# Designing a minibinder against ZapA

The target is ZapA, a bacterial cell division protein, here from Alphaproteobacteria. The sequence used may represent only one domain of it.

Target sequence: MPEVTIHIGGRGFEVSCQEGEESYLHSAAKMLDDEAQVLSDQIGRMPEARMLLMAGLMLADKTAAVEDRIKEVEAELAERMQELEALKNAPPPEPERVEVAVVPPQVTESLAELAARTEALAQQVEEQAAS

The site is mostly helical. Target L39, I43, M46, L53, M54, L57 and M58 form a hydrophobic stretch, with Q42 and R50 alongside. Farther along, the small A60, A64 and A65 lie among the charged D61, D68, R69, K71 and E72.

The binder has 73 residues and meets this site with two helices.

Starting binder sequence: SKAELIKRLKKRMKAFDRLMKLIFKSMIKEDEAAAGKGGSKKELRKKRKKYQSFLEMFRAKREARLERVKKSS

Modelled complex:
Amino acid sequence: MPEVTIHIGGRGFEVSCQEGEESYLHSAAKMLDDEAQVLSDQIGRMPEARMLLMAGLMLADKTAAVEDRIKEVEAELAERMQELEALKNAPPPEPERVEVAVVPPQVTESLAELAARTEALAQQVEEQAAS
Amino acid sequence: SKAELIKRLKKRMKAFDRLMKLIFKSMIKEDEAAAGKGGSKKELRKKRKKYQSFLEMFRAKREARLERVKKSS
């Protein structure tokens, strides 16, 4: 199995991967490193574990925002297509997609639960570091 | 619905803001402990300002998104 070194926040991490997965690992690491660059530019150096936690939280927030944006755009598109089809008398597109594209409440609650779990983990890491 | 989206955005924003504050508070405590007997209060105040500025930037991005969602029809 090849080993690759990924770079996040000016730090290298050696990871084993299957051959052909190297580009996926570098792509994922770049996402985290982009967030770590923002942290470094604004705040400066921080301990490795905290840097990774912050970069991960920033990326998670971006991911959730993108998902919300996609739902927002899909709802807008469906509304405009309905207006156009009323003017043209065209058949509607796949109707089941328009209504059920909404993220279920379980996903929203899972994100809130993840944030709560991350908070508890951060407190435990802080307590471990203090001991 | 848009009301539910706004509620969800607000809850997520508060949770992330709280988590970031906890992380920064912990980092300040570590710096105070490391500096111990001769720590510079001026340097610690400088760090707190940087952290507050970062939090404000993060909040501004989330507030702009809330305003865009409110204005879309």

Every effect on binding described here, like every structure, comes from computation rather than experiment. Each variant makes changes to the binder and is compared with the parent, the best design up to that point.

## 1. R12F

Q: What does R12F, in helix 1, do to the starting design?

A: It is predicted to destabilize the complex severely. Binder R12 lies against target A64 and forms a salt bridge with target D68, whereas the variant cannot be placed reliably on the target. Phenylalanine has no charge to offer the aspartate, which may explain the loss. The parent stays.

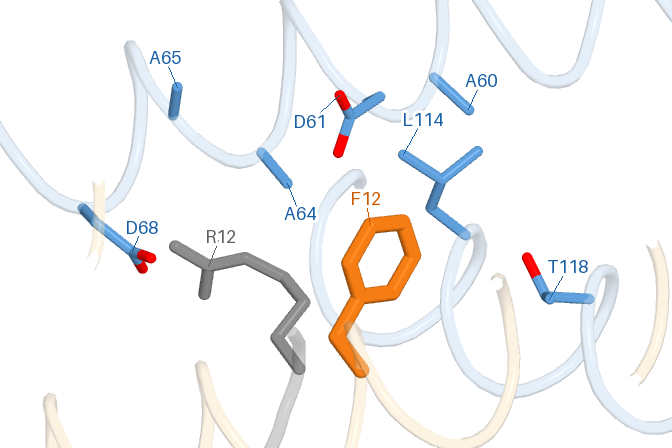
R12F near target D61, A64, A65 and D68, with the old side chain gray, the new one orange and target residues blue. Dashes in these pictures mark polar contacts in a single prediction; only those that persist from model to model count as bonds in the text.

## 2. F16Y and F54L

Q: How does F16Y in helix 1 fare together with F54L in helix 2?

A: Predicted binding is weaker, and neither change is kept. Binder F54 spans target L39, Q42, I43, M54 and M58, but leucine reaches only Q42 and I43. Binder Y16 keeps target D61 and loses A60, while binder F24 and F58 part from target I43 and D61, respectively. Thinner hydrophobic packing is a plausible cause, though the two changes cannot be separated.

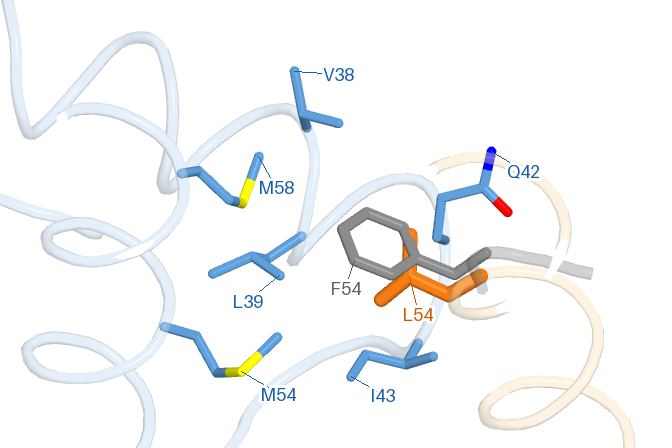
F54L among target L39, Q42, I43, M54 and M58.

## 3. I23K

Q: What follows when I23K places a lysine in helix 1?

A: The change is predicted to diminish binding and is dropped. Binder I23 rests on target L53 and M54; lysine retains only L53. Elsewhere, binder M27 gains target M54, binder D31 forms a salt bridge with target R50, and binder F16 loses target A60. The gains apparently do not offset putting a charge against a hydrophobic surface.

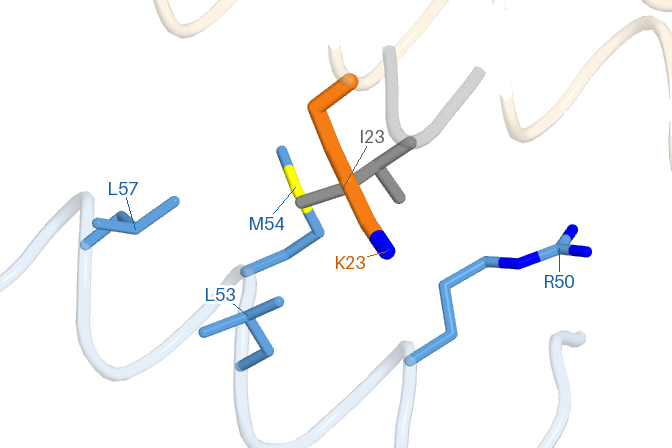
I23K beside target R50, L53, M54 and L57.

## 4. R12K and E30S

Q: What is the effect of pairing R12K with E30S, both in helix 1?

A: Predicted binding is much weaker, so the parent stands. In the parent, binder R12 pairs with target D68 and binder E30 with target R50; the variant has no dependable bound structure. Serine removes a charge, and lysine keeps one but has less reach than arginine. Either change could be responsible.

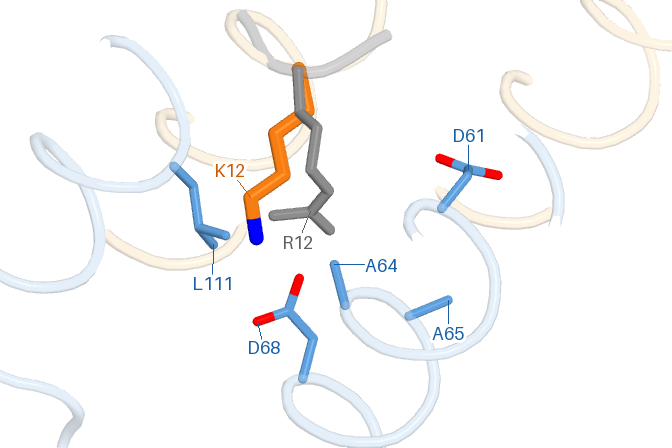
R12K, with the variant laid onto the parent's pose, near target D61, A64, A65 and D68.

## 5. M57H

Q: How does the complex respond to M57H in helix 2?

A: Predicted binding is about the same, and the change is not adopted. Binder M57 packs against target Q42, which histidine only grazes. This suggests that the contact contributes little.

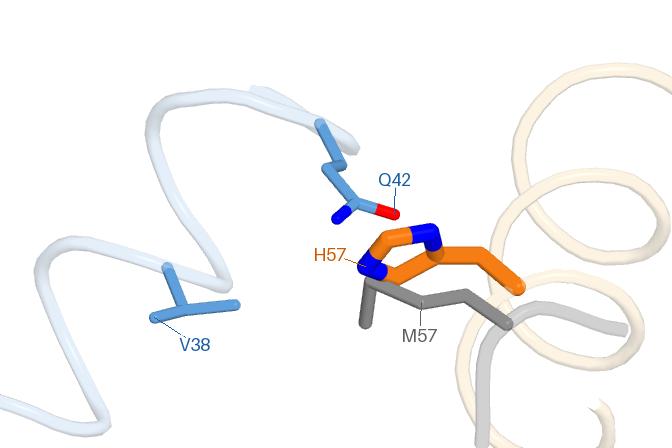
M57H next to target V38 and Q42.

## 6. R12L and R18K

Q: What happens when helix 1 carries both R12L and R18K?

A: The pair is predicted to diminish binding sharply and is discarded. No trustworthy binding arrangement emerges. Binder R18 has no stable target contact in the parent, while leucine at position 12 cannot reproduce the salt bridge to target D68. Given variant 1, R12L is the likelier cause, although it is not tested alone.

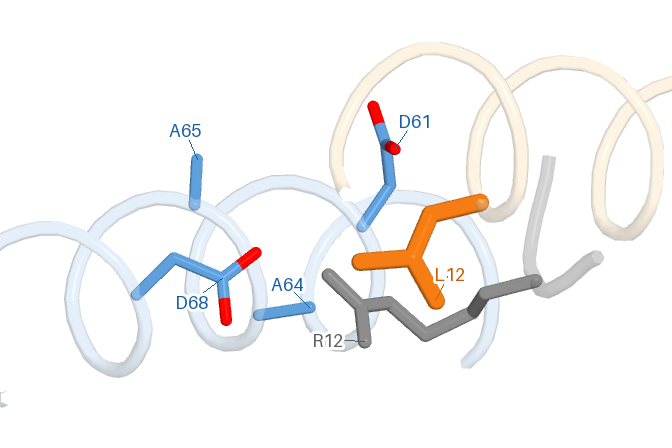
R12L with target D61, A64, A65 and D68.

## 7. R8K and F16Y

Q: What comes of combining R8K and F16Y in helix 1?

A: Together they are predicted to stabilize the complex, and this variant becomes the parent. Binder K8, like the arginine before it, pairs with target D68 and sits near the similarly charged target K71. Binder Y16 stays on target D61 and trades A60 for L57, which binder M20 now also touches. Better coverage of that leucine may help, but neither change can be credited alone, and F16Y also appears in the unsuccessful variant 2.

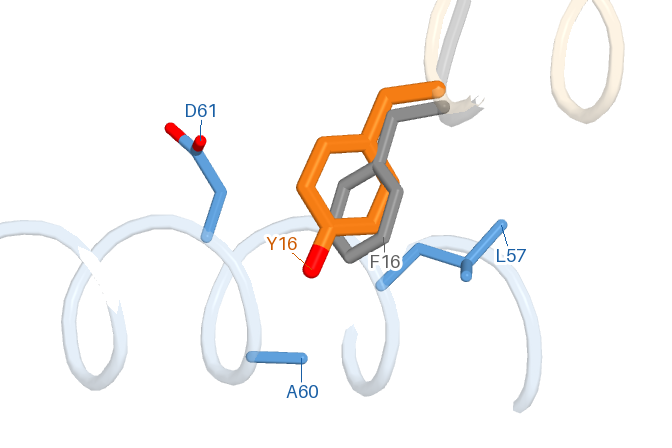
F16Y against target L57, A60 and D61.

## 8. Y16F and R65M

Q: How does the reversion Y16F in helix 1 fare alongside R65M in helix 2?

A: Predicted binding is far weaker, and the parent is retained. Binder R65 forms a salt bridge with target D61 and leans on target A65, whereas methionine merely brushes target A65 and R69. Binder F16 keeps target L57 and D61 and adds M58, which binder F58 also gains. However, binder M20, I23 and F54 lose target L57, R50 and M54, respectively. The missing salt bridge is a reasonable suspect, but the reversion may contribute.

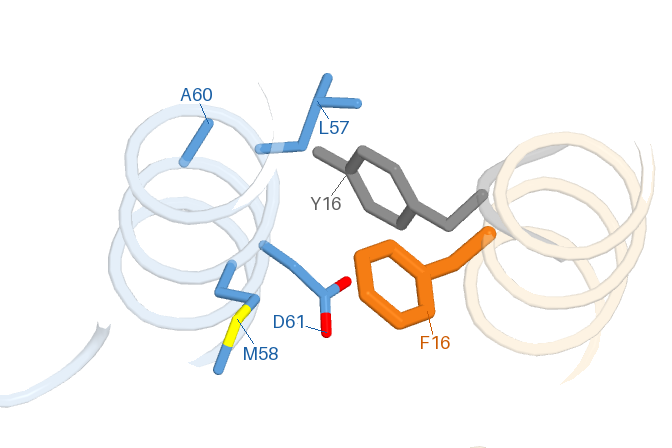
Y16F near target L57, M58, A60 and D61.

## 9. M27L and S53P

Q: What do M27L in helix 1 and S53P in helix 2 do together?

A: They are predicted to destabilize the complex greatly, so both are dropped. In the parent, binder M27 nestles against target M46 and R50, and binder S53 hardly reaches target Q42. The variant's placement is too uncertain to read contacts from. Proline tends to disrupt helices, and branched leucine may fit less well than flexible methionine, but their effects are not separated.

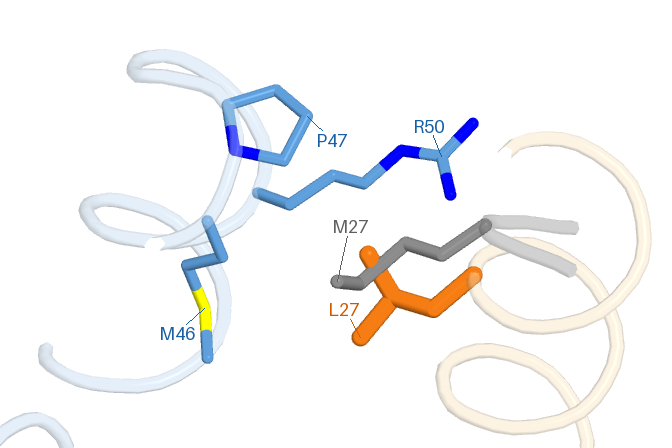
M27L beside target M46, P47 and R50.

## 10. M20Y

Q: What results from the aromatic side chain that M20Y brings to helix 1?

A: Predicted binding is essentially unchanged, and the parent stays. Binder M20 contacts target M54 and L57, while tyrosine contacts M54 and M58. Binder I23 also stops packing against target R50, as do binder F58 and R62 against target D61. The hydrophobic stretch seems to accommodate the ring without net benefit.

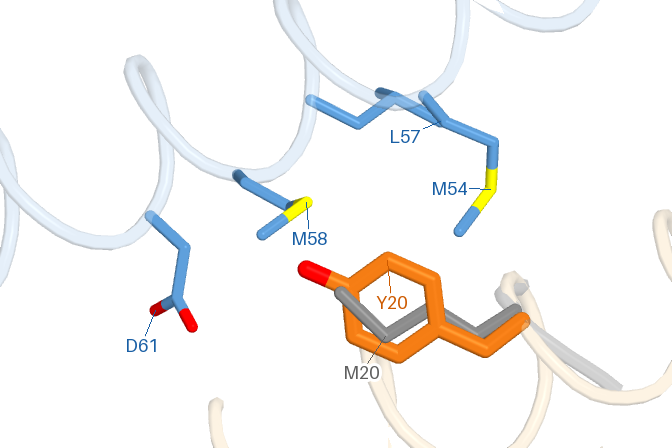
M20Y, with the old binder laid onto the new pose, near target M54, L57, M58 and D61.

## 11. L19A

Q: What is the effect of shortening a helix 1 side chain with L19A?

A: It is predicted to boost binding and is carried forward. Binder L19 packs against target L57, which alanine scarcely reaches, so the contacts do not explain the gain. Relief of crowding or alanine's strong preference for helices might be involved.

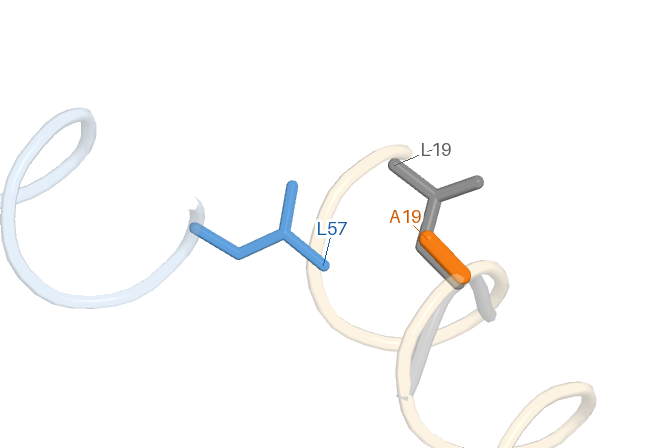
L19A next to target L57.

## 12. R12N

Q: How does R12N, a short polar replacement in helix 1, compare with the parent?

A: Predicted binding is weaker, so arginine stays. Binder N12 loses the salt bridge to target D68 and keeps only a faint contact with target A64. Asparagine probably lacks both the length and the charge that this position uses.

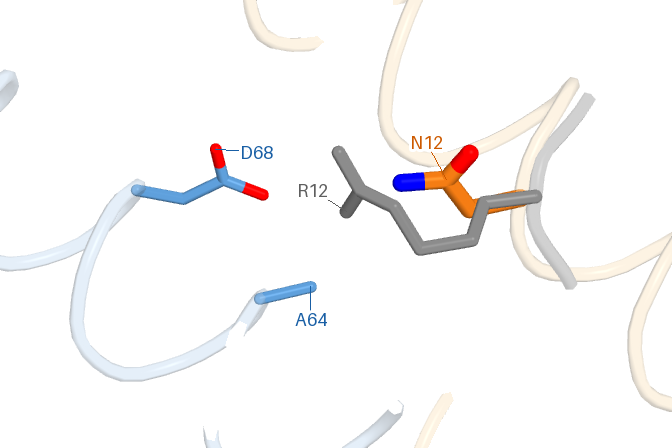
R12N facing target A64 and D68.

## 13. I23F and M27E

Q: What happens with I23F and M27E, a turn apart in helix 1?

A: The variant is predicted to bind far more weakly and is set aside. In the parent, binder I23 covers target L53 and M54, and binder M27 covers target M46 and R50. The variant yields no reliable bound model. The ring may be too bulky, or glutamate may be poorly suited to a packing role even near an arginine.

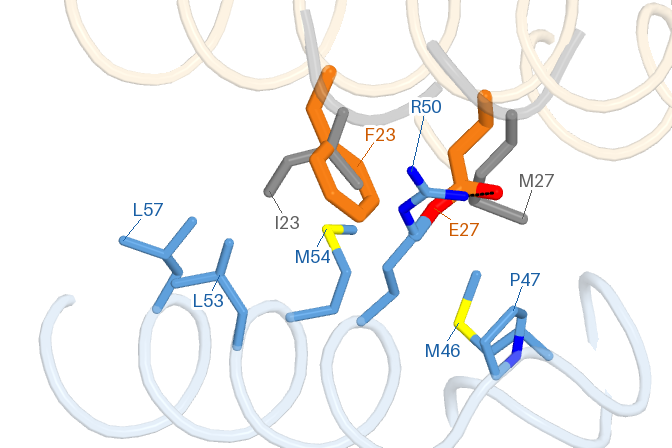
I23F and M27E among target M46, R50, L53 and M54.

## 14. R62Y

Q: What does R62Y, in helix 2, do to the complex?

A: Predicted binding is stronger, and the variant becomes the parent. Binder R62 packs against target D61 and forms a salt bridge with it; tyrosine keeps the packing and donates a hydrogen bond instead. Binder R65 still pairs with that aspartate, so a rigid ring with a hydroxyl may serve better here than another flexible positive side chain.

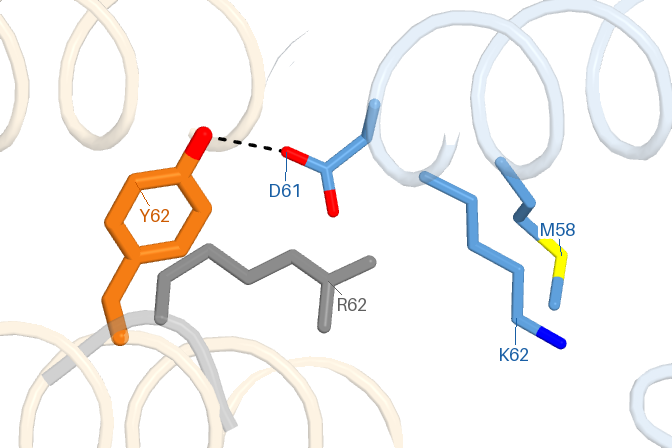
R62Y near target M58, D61 and K62.

## 15. K50L

Q: How does K50L, which removes a charge from helix 2, fare?

A: It leaves predicted binding about level and is not kept. Both lysine and leucine lie against target I43. The hydrocarbon part of lysine presumably already supplies what this contact needs.

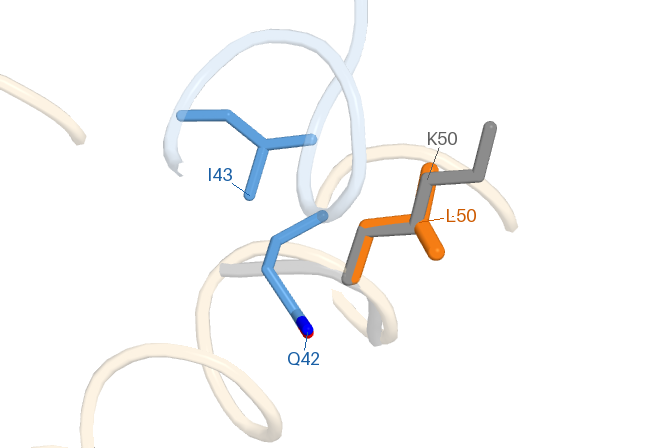
K50L beside target Q42 and I43.

## 16. S26E and M57R

Q: What follows from S26E in helix 1 combined with M57R in helix 2?

A: Predicted binding hardly moves, and the parent remains. Binder S26 hydrogen-bonds to target R50, but glutamate only skims it, despite their opposite charges. Binder R57 preserves the packing against target Q42 and adds a hydrogen bond. The changes could cancel, or both could be neutral.

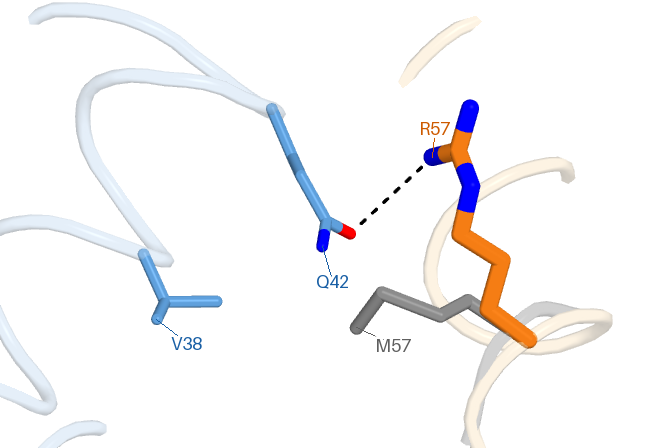
M57R with target V38 and Q42.

## 17. M57R

Q: What does M57R in helix 2 do by itself?

A: Predicted binding again matches the parent's closely, so methionine stays. Arginine keeps the contact with target Q42 and adds the same hydrogen bond, which may simply replace bonds to water. Comparison with variant 16 suggests that S26E also has little effect.

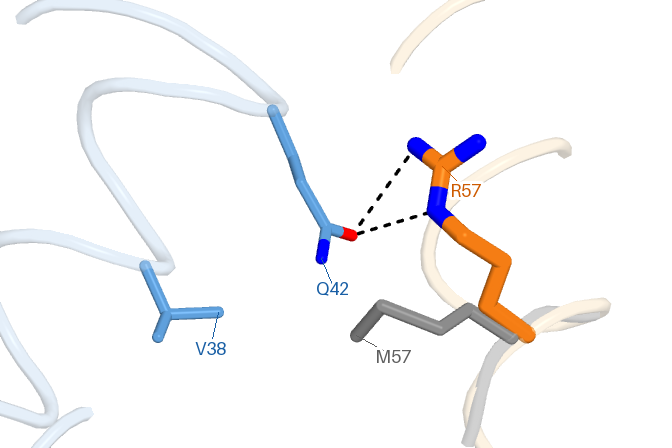
M57R alongside target V38 and Q42.

## The final design

The best design is variant 14, which carries R8K, F16Y, L19A and R62Y. Its predicted binding is much stronger than the starting design's, and its interface is modelled with confidence.

Final binder sequence: SKAELIKKLKKRMKAYDRAMKLIFKSMIKEDEAAAGKGGSKKELRKKRKKYQSFLEMFRAKYEARLERVKKSS

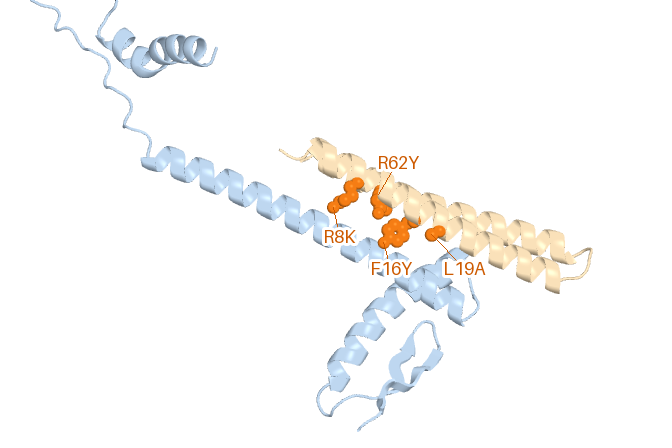
The whole final complex, with the target pale blue, the binder pale orange and the side chains that differ from the start as orange spheres.

## What ZapA wants from a binder

At the charged end of the site, the predictions favor arginine at binder position 12, lying across target A64 and reaching D68. Every variant that replaces it is predicted to bind more weakly. Around target D61, they favor a hydrogen-bonding tyrosine at binder position 62 and probably the salt bridge from binder R65. Binder K8 and Y16 are supported only as a pair.

Over the hydrophobic stretch, the predictions favor keeping nonpolar side chains: binder I23 on target L53 and M54, binder M27 by target M46, and the broad ring of binder F54 between target L39 and M58. The evidence for M27 and F54 comes from paired changes. Binder position 19 does better with alanine than leucine, while positions 20, 26, 50 and 57 tolerate the replacements tried without clear gain.

The predictions argue against replacing binder R12 or putting lysine at position 23. Less directly, they discourage shrinking binder F54, a bulky ring at 23, a charge at 27 and proline within helix 2.